Side chains at the interface of a minibinder and MsrB

How can a helical protein settle against a surface made largely of loops, where aromatic rings, charged groups and bare backbone lie close together? Rings favor nonpolar company, while polar groups need partners to replace any water they lose. This is the problem posed by the peptide methionine sulfoxide reductase MsrB of Acinetobacter baumannii.

The target sequence: MGKVNKTDREWQRELSPEEYRITRQKGTEPAFTGQYWNTKQHGTYVCRCCGAELFSSDAKYDSGCGWPSFFRPLNGSVIDEHEDLTHGMVRTEIVCHDCEAHLGHVFEDGPQPTGLRYCVNSASLQLKTQEKNDEETYP

The starting minibinder, of 76 residues: GELERLDRMLEEQFREMNARVRELLEEGLDAGLRYMERRFAEVERENPKLAKIMMKEKATFFEWIYDQYELVKAAR

The two are predicted to dock like this:
């Protein structure tokens, strides 16, 4: 499976300035300002840039910290990890496997069952709701 | 309820901290960093339970400060 191949100019046209800064330039949104830090709707969180499915709402939990938090990705192949030594810290950056969008970082202070906390910028995600309502949501 | 009050208190703390850091970063990175260390220390003394919650995101918030400082520098 090949990676998404778009130019910076194409990304700048498709993304808001803040989304571009965060996803393509490794920025971080301010705590408690993103769309999804306290969201409880069911669904799948996809990459804002390329639409790849990254996290299930079933893995989302309230960390109390102002960014969306997940205790695991959707599966083992959707997110790549890179060592991040910036600012004198040792952290693990997480990025979208398909388009390399910056998502945030993963930490080892998360809840059961994984012990992991995927701390993700809302600007890197879009929630695709999939509720057990009465309607037919498929074409 | 009590959980909704706690969430509102957390949001208010970070909004105030975000706004103050943005002002201080005009003076330099160190001003923003020192303010944050002081604020976390103050919260720990006044409300240790709240401080434990906030400490989980300390690294991410400091990363946000560095990110904001680069934006302040670029705007000059």
């Amino acid at each position: 499976m090949g990676k998404v191949n778009k130019t910076d100019r194409e990304w700048q046209r498709e993304l808001s300035p803040e989304e571009y800064r965060i996803t393509r330039q490794k920025g971080t949104e301010p705590a408690f300002t993103g769309q999804y830090w306290n969201t409880k709707q069911h669904g799948t969180y996809v990459c804002r840039c390329c639409g790849a499915e990254l996290f299930s709402s079933d893995a989302k939990y309230d960390s109390g910290c102002g960014w969306p938090s997940f205790f695991r990705p959707l599966n083992g192949s959707v997110i790549d990890e890179h060592e991040d030594l910036t600012h004198g810290m040792v952290r693990t950056e997480i990025v979208c496997h398909d388009c390399e969008a910056h998502l945030g970082h993963v930490f080892e202070d998360g809840p059961q069952p994984t012990g992991l906390r995927y701390c993700v910028n809302s600007a890197s995600l879009q929630l695709k709701t999939q509720e057990k309502n009465d309607e037919e949501t498929y074409p | 309820g009590e959980l909704e009050r706690l969430d509102r208190m957390l949001e208010e703390q970070f909004r105030e901290m975000n706004a103050r850091v943005r002002e201080l970063l005009e003076e330099g990175l160190d001003a923003g960093l020192r303010y944050m260390e002081r604020r976390f220390a103050e919260v720990e003394r006044e409300n240790p339970k709240l401080a434990k919650i906030m400490m989980k995101e300390k690294a991410t918030f400091f990363e946000w400060i560095y990110d904001q400082y680069e934006l302040v520098k670029a705007a000059r």

All structures and outcomes here come from calculation, with no experimental measurement. Substitutions are always in the binder.

What does E63D do, shortening an acid in helix 3? Glu63 has no contacts we can trust, since the starting design cannot be placed reliably on the target. The new design is a far better predicted binder and becomes the current lead. Asp63 rests against the target's Thr28, hydrogen-bonds to its His87 and forms a salt bridge with its Arg91. The shorter chain probably holds the carboxylate at a suitable distance from these partners.

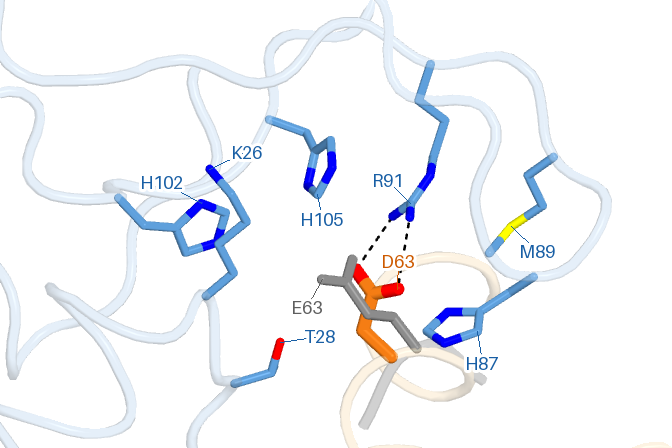
E63D, with the old side chain gray, the new one orange, and target residues including Thr28, His87 and Arg91 blue. Dashes in these pictures mark polar contacts in a single prediction; some don't hold up in repeat predictions, and the text doesn't count them.

In helix 1, Glu11 lies against the target's Phe32 and Trp37, so what follows if E11R reverses its charge? The modelled interaction gets weaker. Arg11 touches the same rings, but binder Arg15 loses its hydrogen bond to the Phe32 backbone, and binder Trp64 leaves target Glu29. In this setting, arginines a helical turn apart may disturb each other.

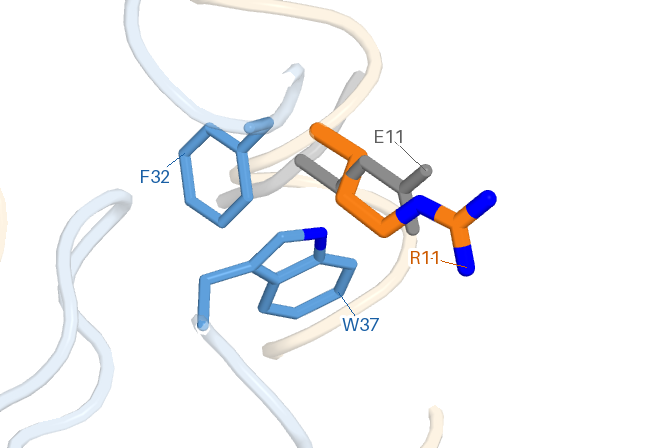
E11R beside target Phe32 and Trp37.

How does W64F fare, replacing a tryptophan in helix 3 that spans the target's Thr28, Glu29 and Pro30? It is predicted to diminish binding. Phe64 reaches only Pro30. Binder Asp67 gains contact with target Arg21 but loses its hydrogen bond to the Thr28 backbone, and binder Ile53 leaves target Gly64. The broader indole seems to cover this loop better.

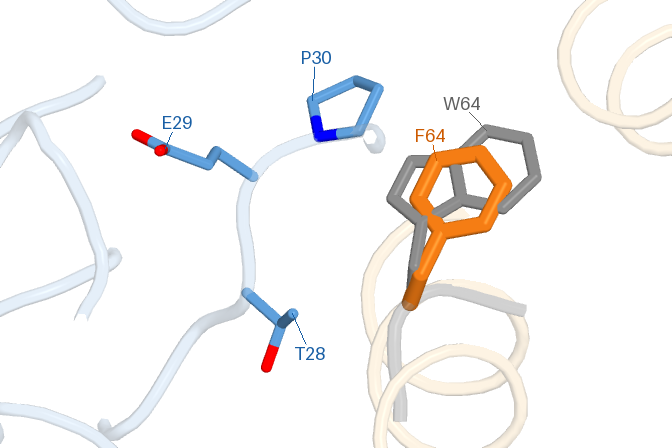
W64F with target Thr28, Glu29 and Pro30.

What if E11R, beside the target's Phe32 and Trp37, comes with K56L in helix 3? Lys56 touches target Asp109 and hydrogen-bonds to its backbone, while the lysine's own backbone bonds to target Arg117. The pair is disfavored by the calculation. Of these contacts, only the hydrogen bond to Asp109 goes, but binder Arg15 and Asn18 also lose theirs to the backbone of target Phe32 and Ala31. The disturbance in helix 1 resembles that of E11R alone, so leucine need not be responsible.

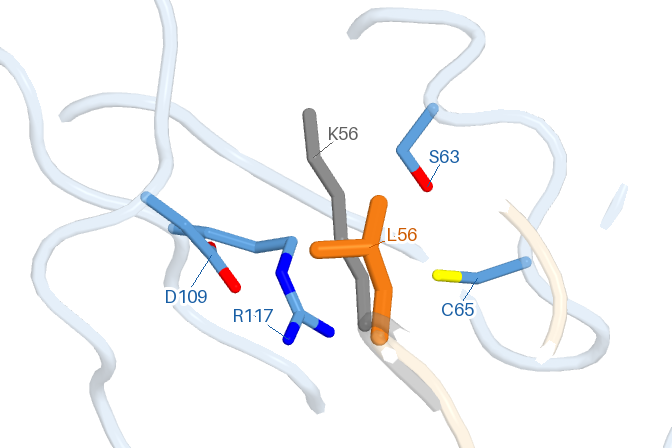
K56L near target Asp109 and Arg117.

What about D7R and L10T in helix 1, where Asp7 sits near the target's like-charged Asp62 and Leu10 touches its Gly64? This design is predicted to bind better, and both substitutions enter the current lead. Arg7 forms a salt bridge with Asp62, hydrogen-bonds to its backbone and touches Gly64, which binder Ile53 leaves. Thr10 meets target Phe32. Turning repulsion into attraction is a plausible reason, although the two substitutions are not tested apart.

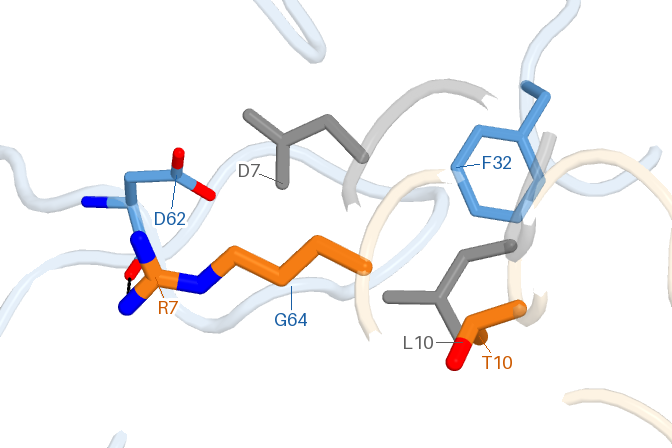
D7R and L10T with target Phe32, Asp62 and Gly64.

With Arg7 paired to target Asp62 and Lys56 bonded to target Asp109, what comes of R7K plus K56L? Predicted binding is about the same, and the current lead stays. Lys7 reproduces the arginine's contacts, while Leu56 gives up the hydrogen bond to Asp109 and adds contact with target Cys65. Either positive side chain appears to serve at position 7.

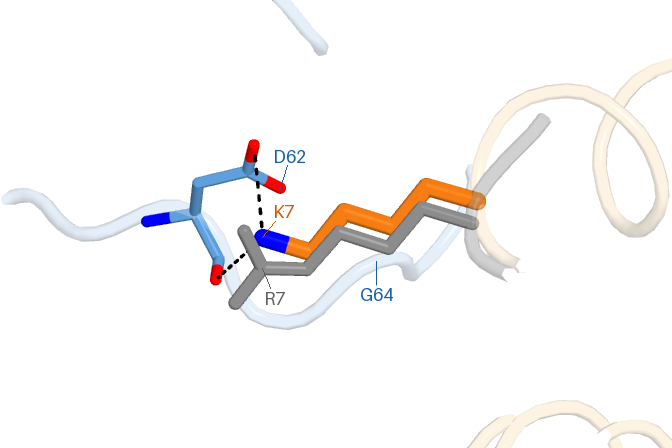
R7K beside target Asp62 and Gly64.

How does helix 3 respond to K56Y and A59L, where Lys56 meets target Asp109 and Ala59 meets target Phe107? The modelled interaction gets much weaker. Tyr56 lies against the target's Asp109 and Arg117, and Leu59 against its Met89, Arg91 and Phe107. Meanwhile, binder Arg7 loses its packing and backbone hydrogen bond with target Asp62, and binder Trp64 leaves target Glu29. Added bulk may shift the whole binder, though neither substitution can be singled out.

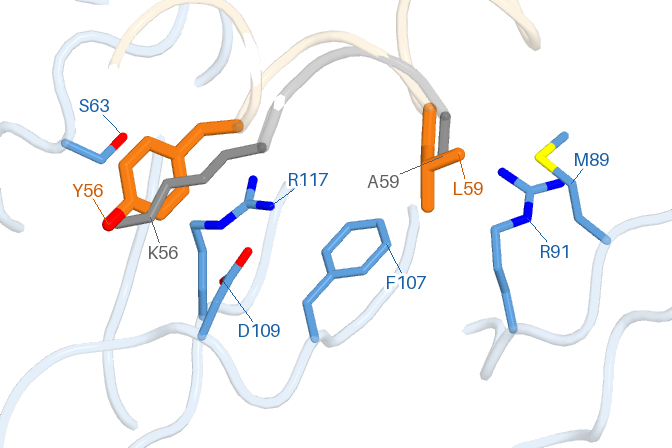
K56Y and A59L among target Met89, Arg91, Phe107, Asp109 and Arg117.

Arg15 in helix 1 hydrogen-bonds to the backbone of target Phe32, so what is the effect of R15L? The calculation shows little preference, and Arg15 is kept. Leu15 presses against Phe32, while binder Arg7 loses its hydrogen bond to the backbone of target Asp62. Nonpolar contact may make up for the lost polar bonds.

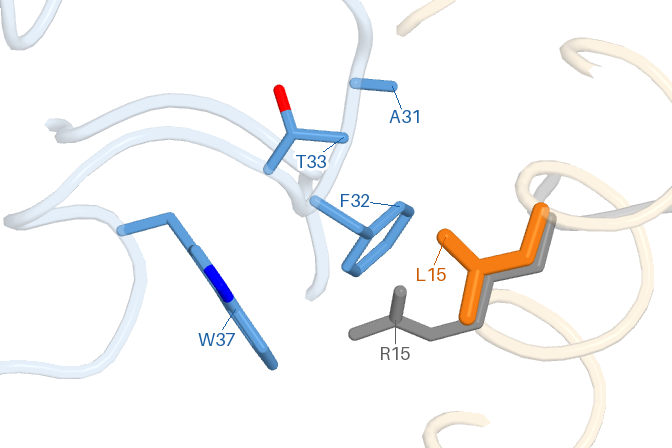
R15L near target Ala31, Phe32, Thr33 and Trp37.

What happens when R7K, facing target Asp62, joins T60I, which replaces a helix 3 threonine resting on target Trp67? The result is a poorer predicted binder. Lys7 keeps the salt bridge but not the backbone hydrogen bond. Ile60 additionally reaches the target's Phe107 and Cys119, yet binder Lys56, Ala59 and Trp64 each lose packing. Since R7K is tolerated alongside K56L, crowding by isoleucine is the likelier cause.

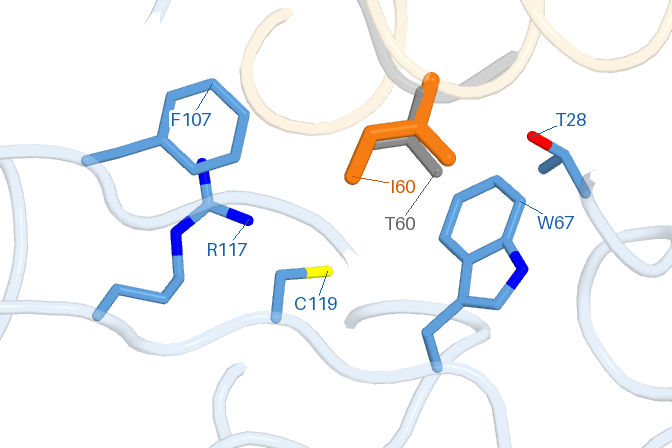
T60I with target Trp67, Phe107 and Cys119.

Glu57 in helix 3 lies against the target's Cys65 and Trp67, so how does an aromatic ring, E57W, do there? It is strongly disfavored by the calculation. Trp57 touches target Gly64 and Cys65 but misses Trp67, and binder Arg7 and Glu11 lose some of their contacts. The indole is probably too large to fit without displacing the binder.

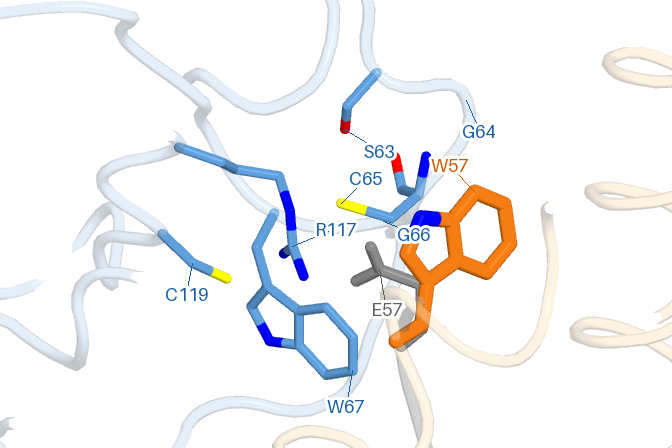
E57W beside target Gly64, Cys65 and Trp67.

What do E11F and K56A do together, replacing the acid on target Phe32 and Trp37 and the lysine on target Asp109? The modelled interaction is about as strong as before, and neither is kept. Phe11 touches the same rings, while Ala56 retains only its backbone bond to target Arg117. Binder Arg15 loses its hydrogen bond, and binder Ala59 leaves target Phe107. The lysine side chain looks dispensable, unless phenylalanine is compensating.

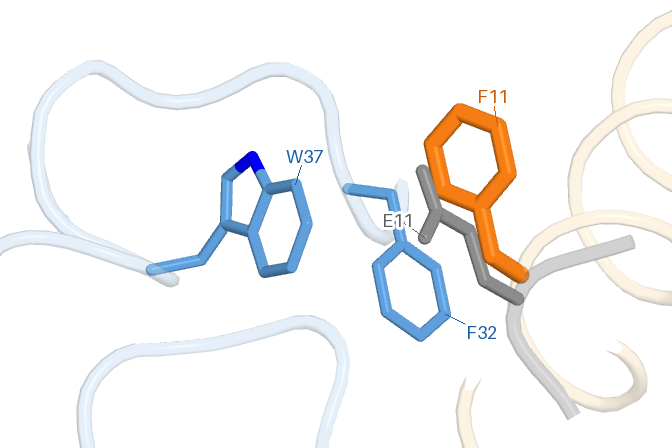
E11F, from the design that also carries K56A, with target Phe32 and Trp37.

What, then, does E11F do alone, in place of the glutamate against those target rings? Predicted binding again hardly moves, leaving the current lead in place. Phe11 contacts Phe32 and Trp37, and the lost hydrogen bond from binder Arg15 may offset any aromatic gain. By comparison, K56A seems to cost little.

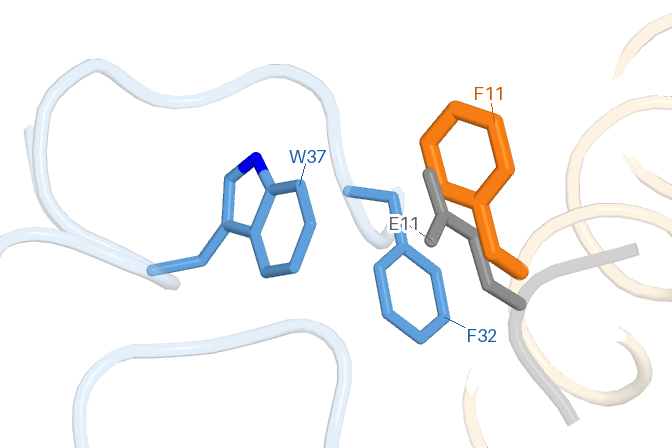
E11F beside target Phe32 and Trp37.

Where do E11R and E57G take us, removing one glutamate from the target's Phe32 and Trp37 and another from its Cys65 and Trp67? Together they are predicted to boost binding, and both pass into the current lead. Arg11 keeps the ring contacts, Gly57 only grazes its neighbors, and binder Ile53 regains target Gly64. Because E11R is disfavored in earlier designs, extra room at position 57 is the likelier explanation, though this pair cannot establish it.

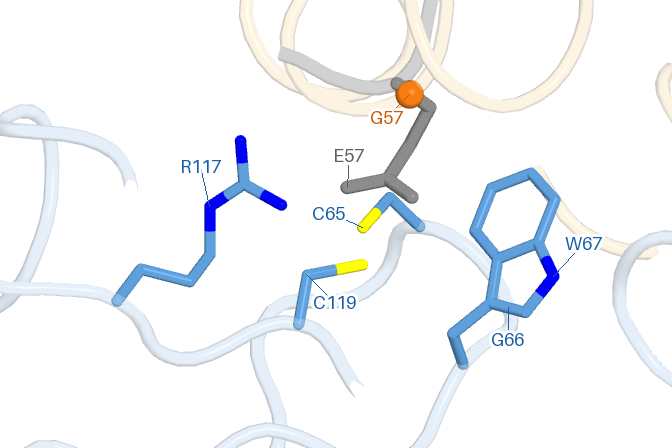
E57G near target Cys65, Gly66 and Trp67.

How does K56L behave by itself, now that Lys56 touches target Asp109 and bonds through its backbone to target Arg117? The design is an equally good predicted binder, more or less, and Lys56 stays. Leu56 preserves these contacts, although binder Arg7 loses its salt bridge. A backbone bond needs no particular side chain, which may explain the tolerance.

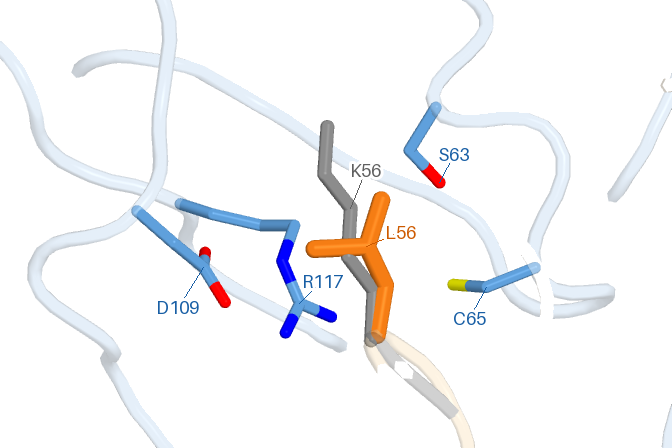
K56L with target Ser63, Cys65, Asp109 and Arg117.

And if K56L, beside target Asp109, is combined with T10S, trimming the threonine that touches target Phe32? The calculation rates this about level with the current lead, which stands. Ser10 hydrogen-bonds to the backbone of target Gly64, Leu56 adds target Cys65, and binder Arg7 again loses its salt bridge. The gains and losses may roughly cancel.

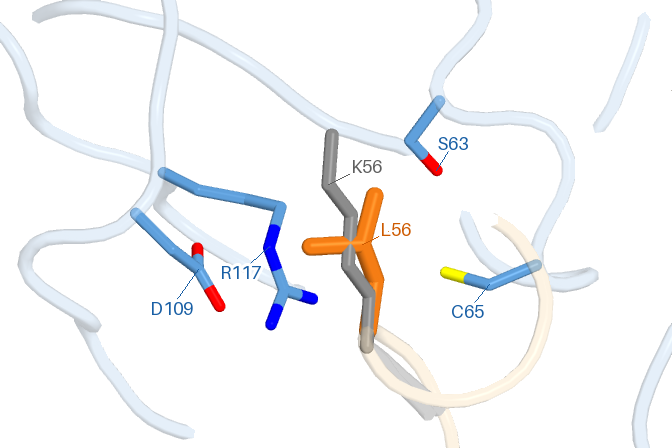
K56L, from the design that also carries T10S, near target Cys65, Asp109 and Arg117.

What does T10A do to the same threonine on target Phe32? Predicted binding is essentially unchanged, and Thr10 remains. Ala10 makes only glancing contact with target Phe32 and Gly64, which suggests that the threonine's packing contributes little.

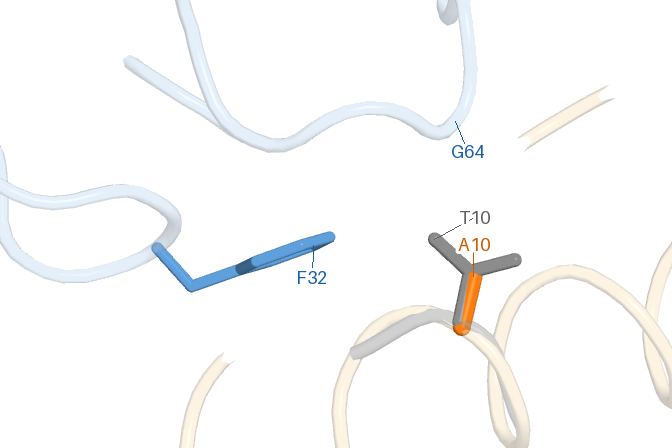
T10A near target Phe32 and Gly64.

What of R7K alone, at the arginine that engages the charge and backbone of target Asp62? The modelled interaction holds about steady, and Arg7 is retained. Lys7 makes the same salt bridge and hydrogen bond and also touches target Gly64. Positive charge on a long, flexible chain seems to be the useful feature.

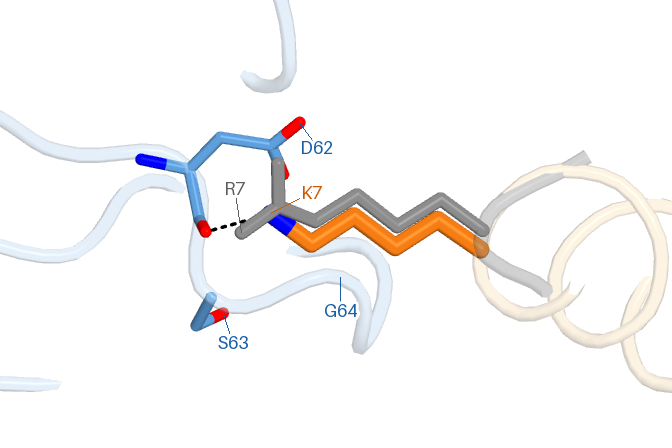
R7K with target Asp62, Ser63 and Gly64.

Gly57 scarcely reaches the target's Cys65 and Trp67, so what happens when G57E restores the glutamate? The design is predicted to bind worse. Glu57 touches target Phe32, Cys65 and Trp67 and hydrogen-bonds to the backbone of target Gly66, while binder Ile53 loses target Gly64. This isolates a predicted benefit of glycine. The glutamate's added contacts probably fail to repay the cost of fitting and partly burying a charged group.

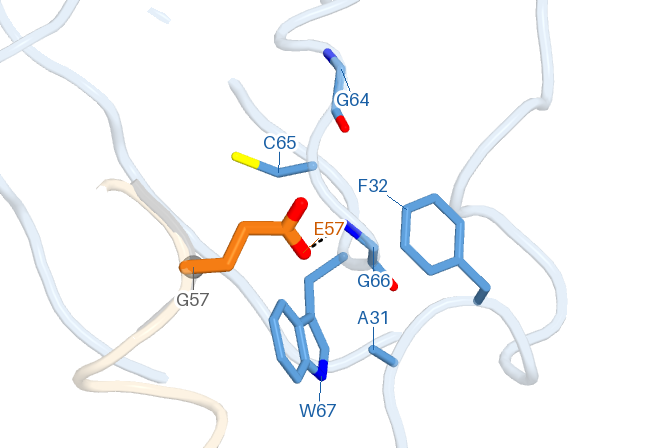
G57E among target Phe32, Cys65, Gly66 and Trp67.

The best design overall carries D7R, L10T, E11R, E57G and E63D. It has a confidently modelled interface and is predicted to bind far better than the start.

Its sequence: GELERLRRMTREQFREMNARVRELLEEGLDAGLRYMERRFAEVERENPKLAKIMMKGKATFFDWIYDQYELVKAAR

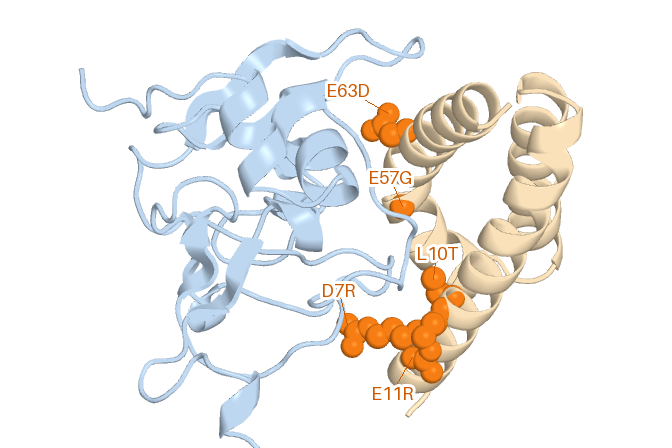
The final complex, with the target pale blue, the binder pale orange and the side chains that differ from the start as orange spheres.

So what does this target want from a binder? In helix 3, the predictions favor a short acid at position 63 to pair with target Arg91, tryptophan at 64 across the target's Thr28 to Pro30, and glycine at 57 opposite its Cys65 and Trp67. In helix 1, they favor arginine or lysine at 7, facing target Asp62. The modelled interface also includes binder Phe14 and Asn18 at target Ala31, binder Phe62 and Tyr66 at target His87, and binder Asp67 and Leu71 at target Arg21, though no substitution tests these.

The predictions tolerate threonine, serine or alanine at binder position 10, leucine at 15, and leucine or alanine at 56. Position 11 accepts glutamate or phenylalanine, while arginine there is favored only in company with Gly57. They argue against a smaller ring at 64, against bulk at 57 and, less certainly, against isoleucine at 60 and the pairing of tyrosine at 56 with leucine at 59. Along that stretch of helix 3, they favor leaving the target room over adding contacts.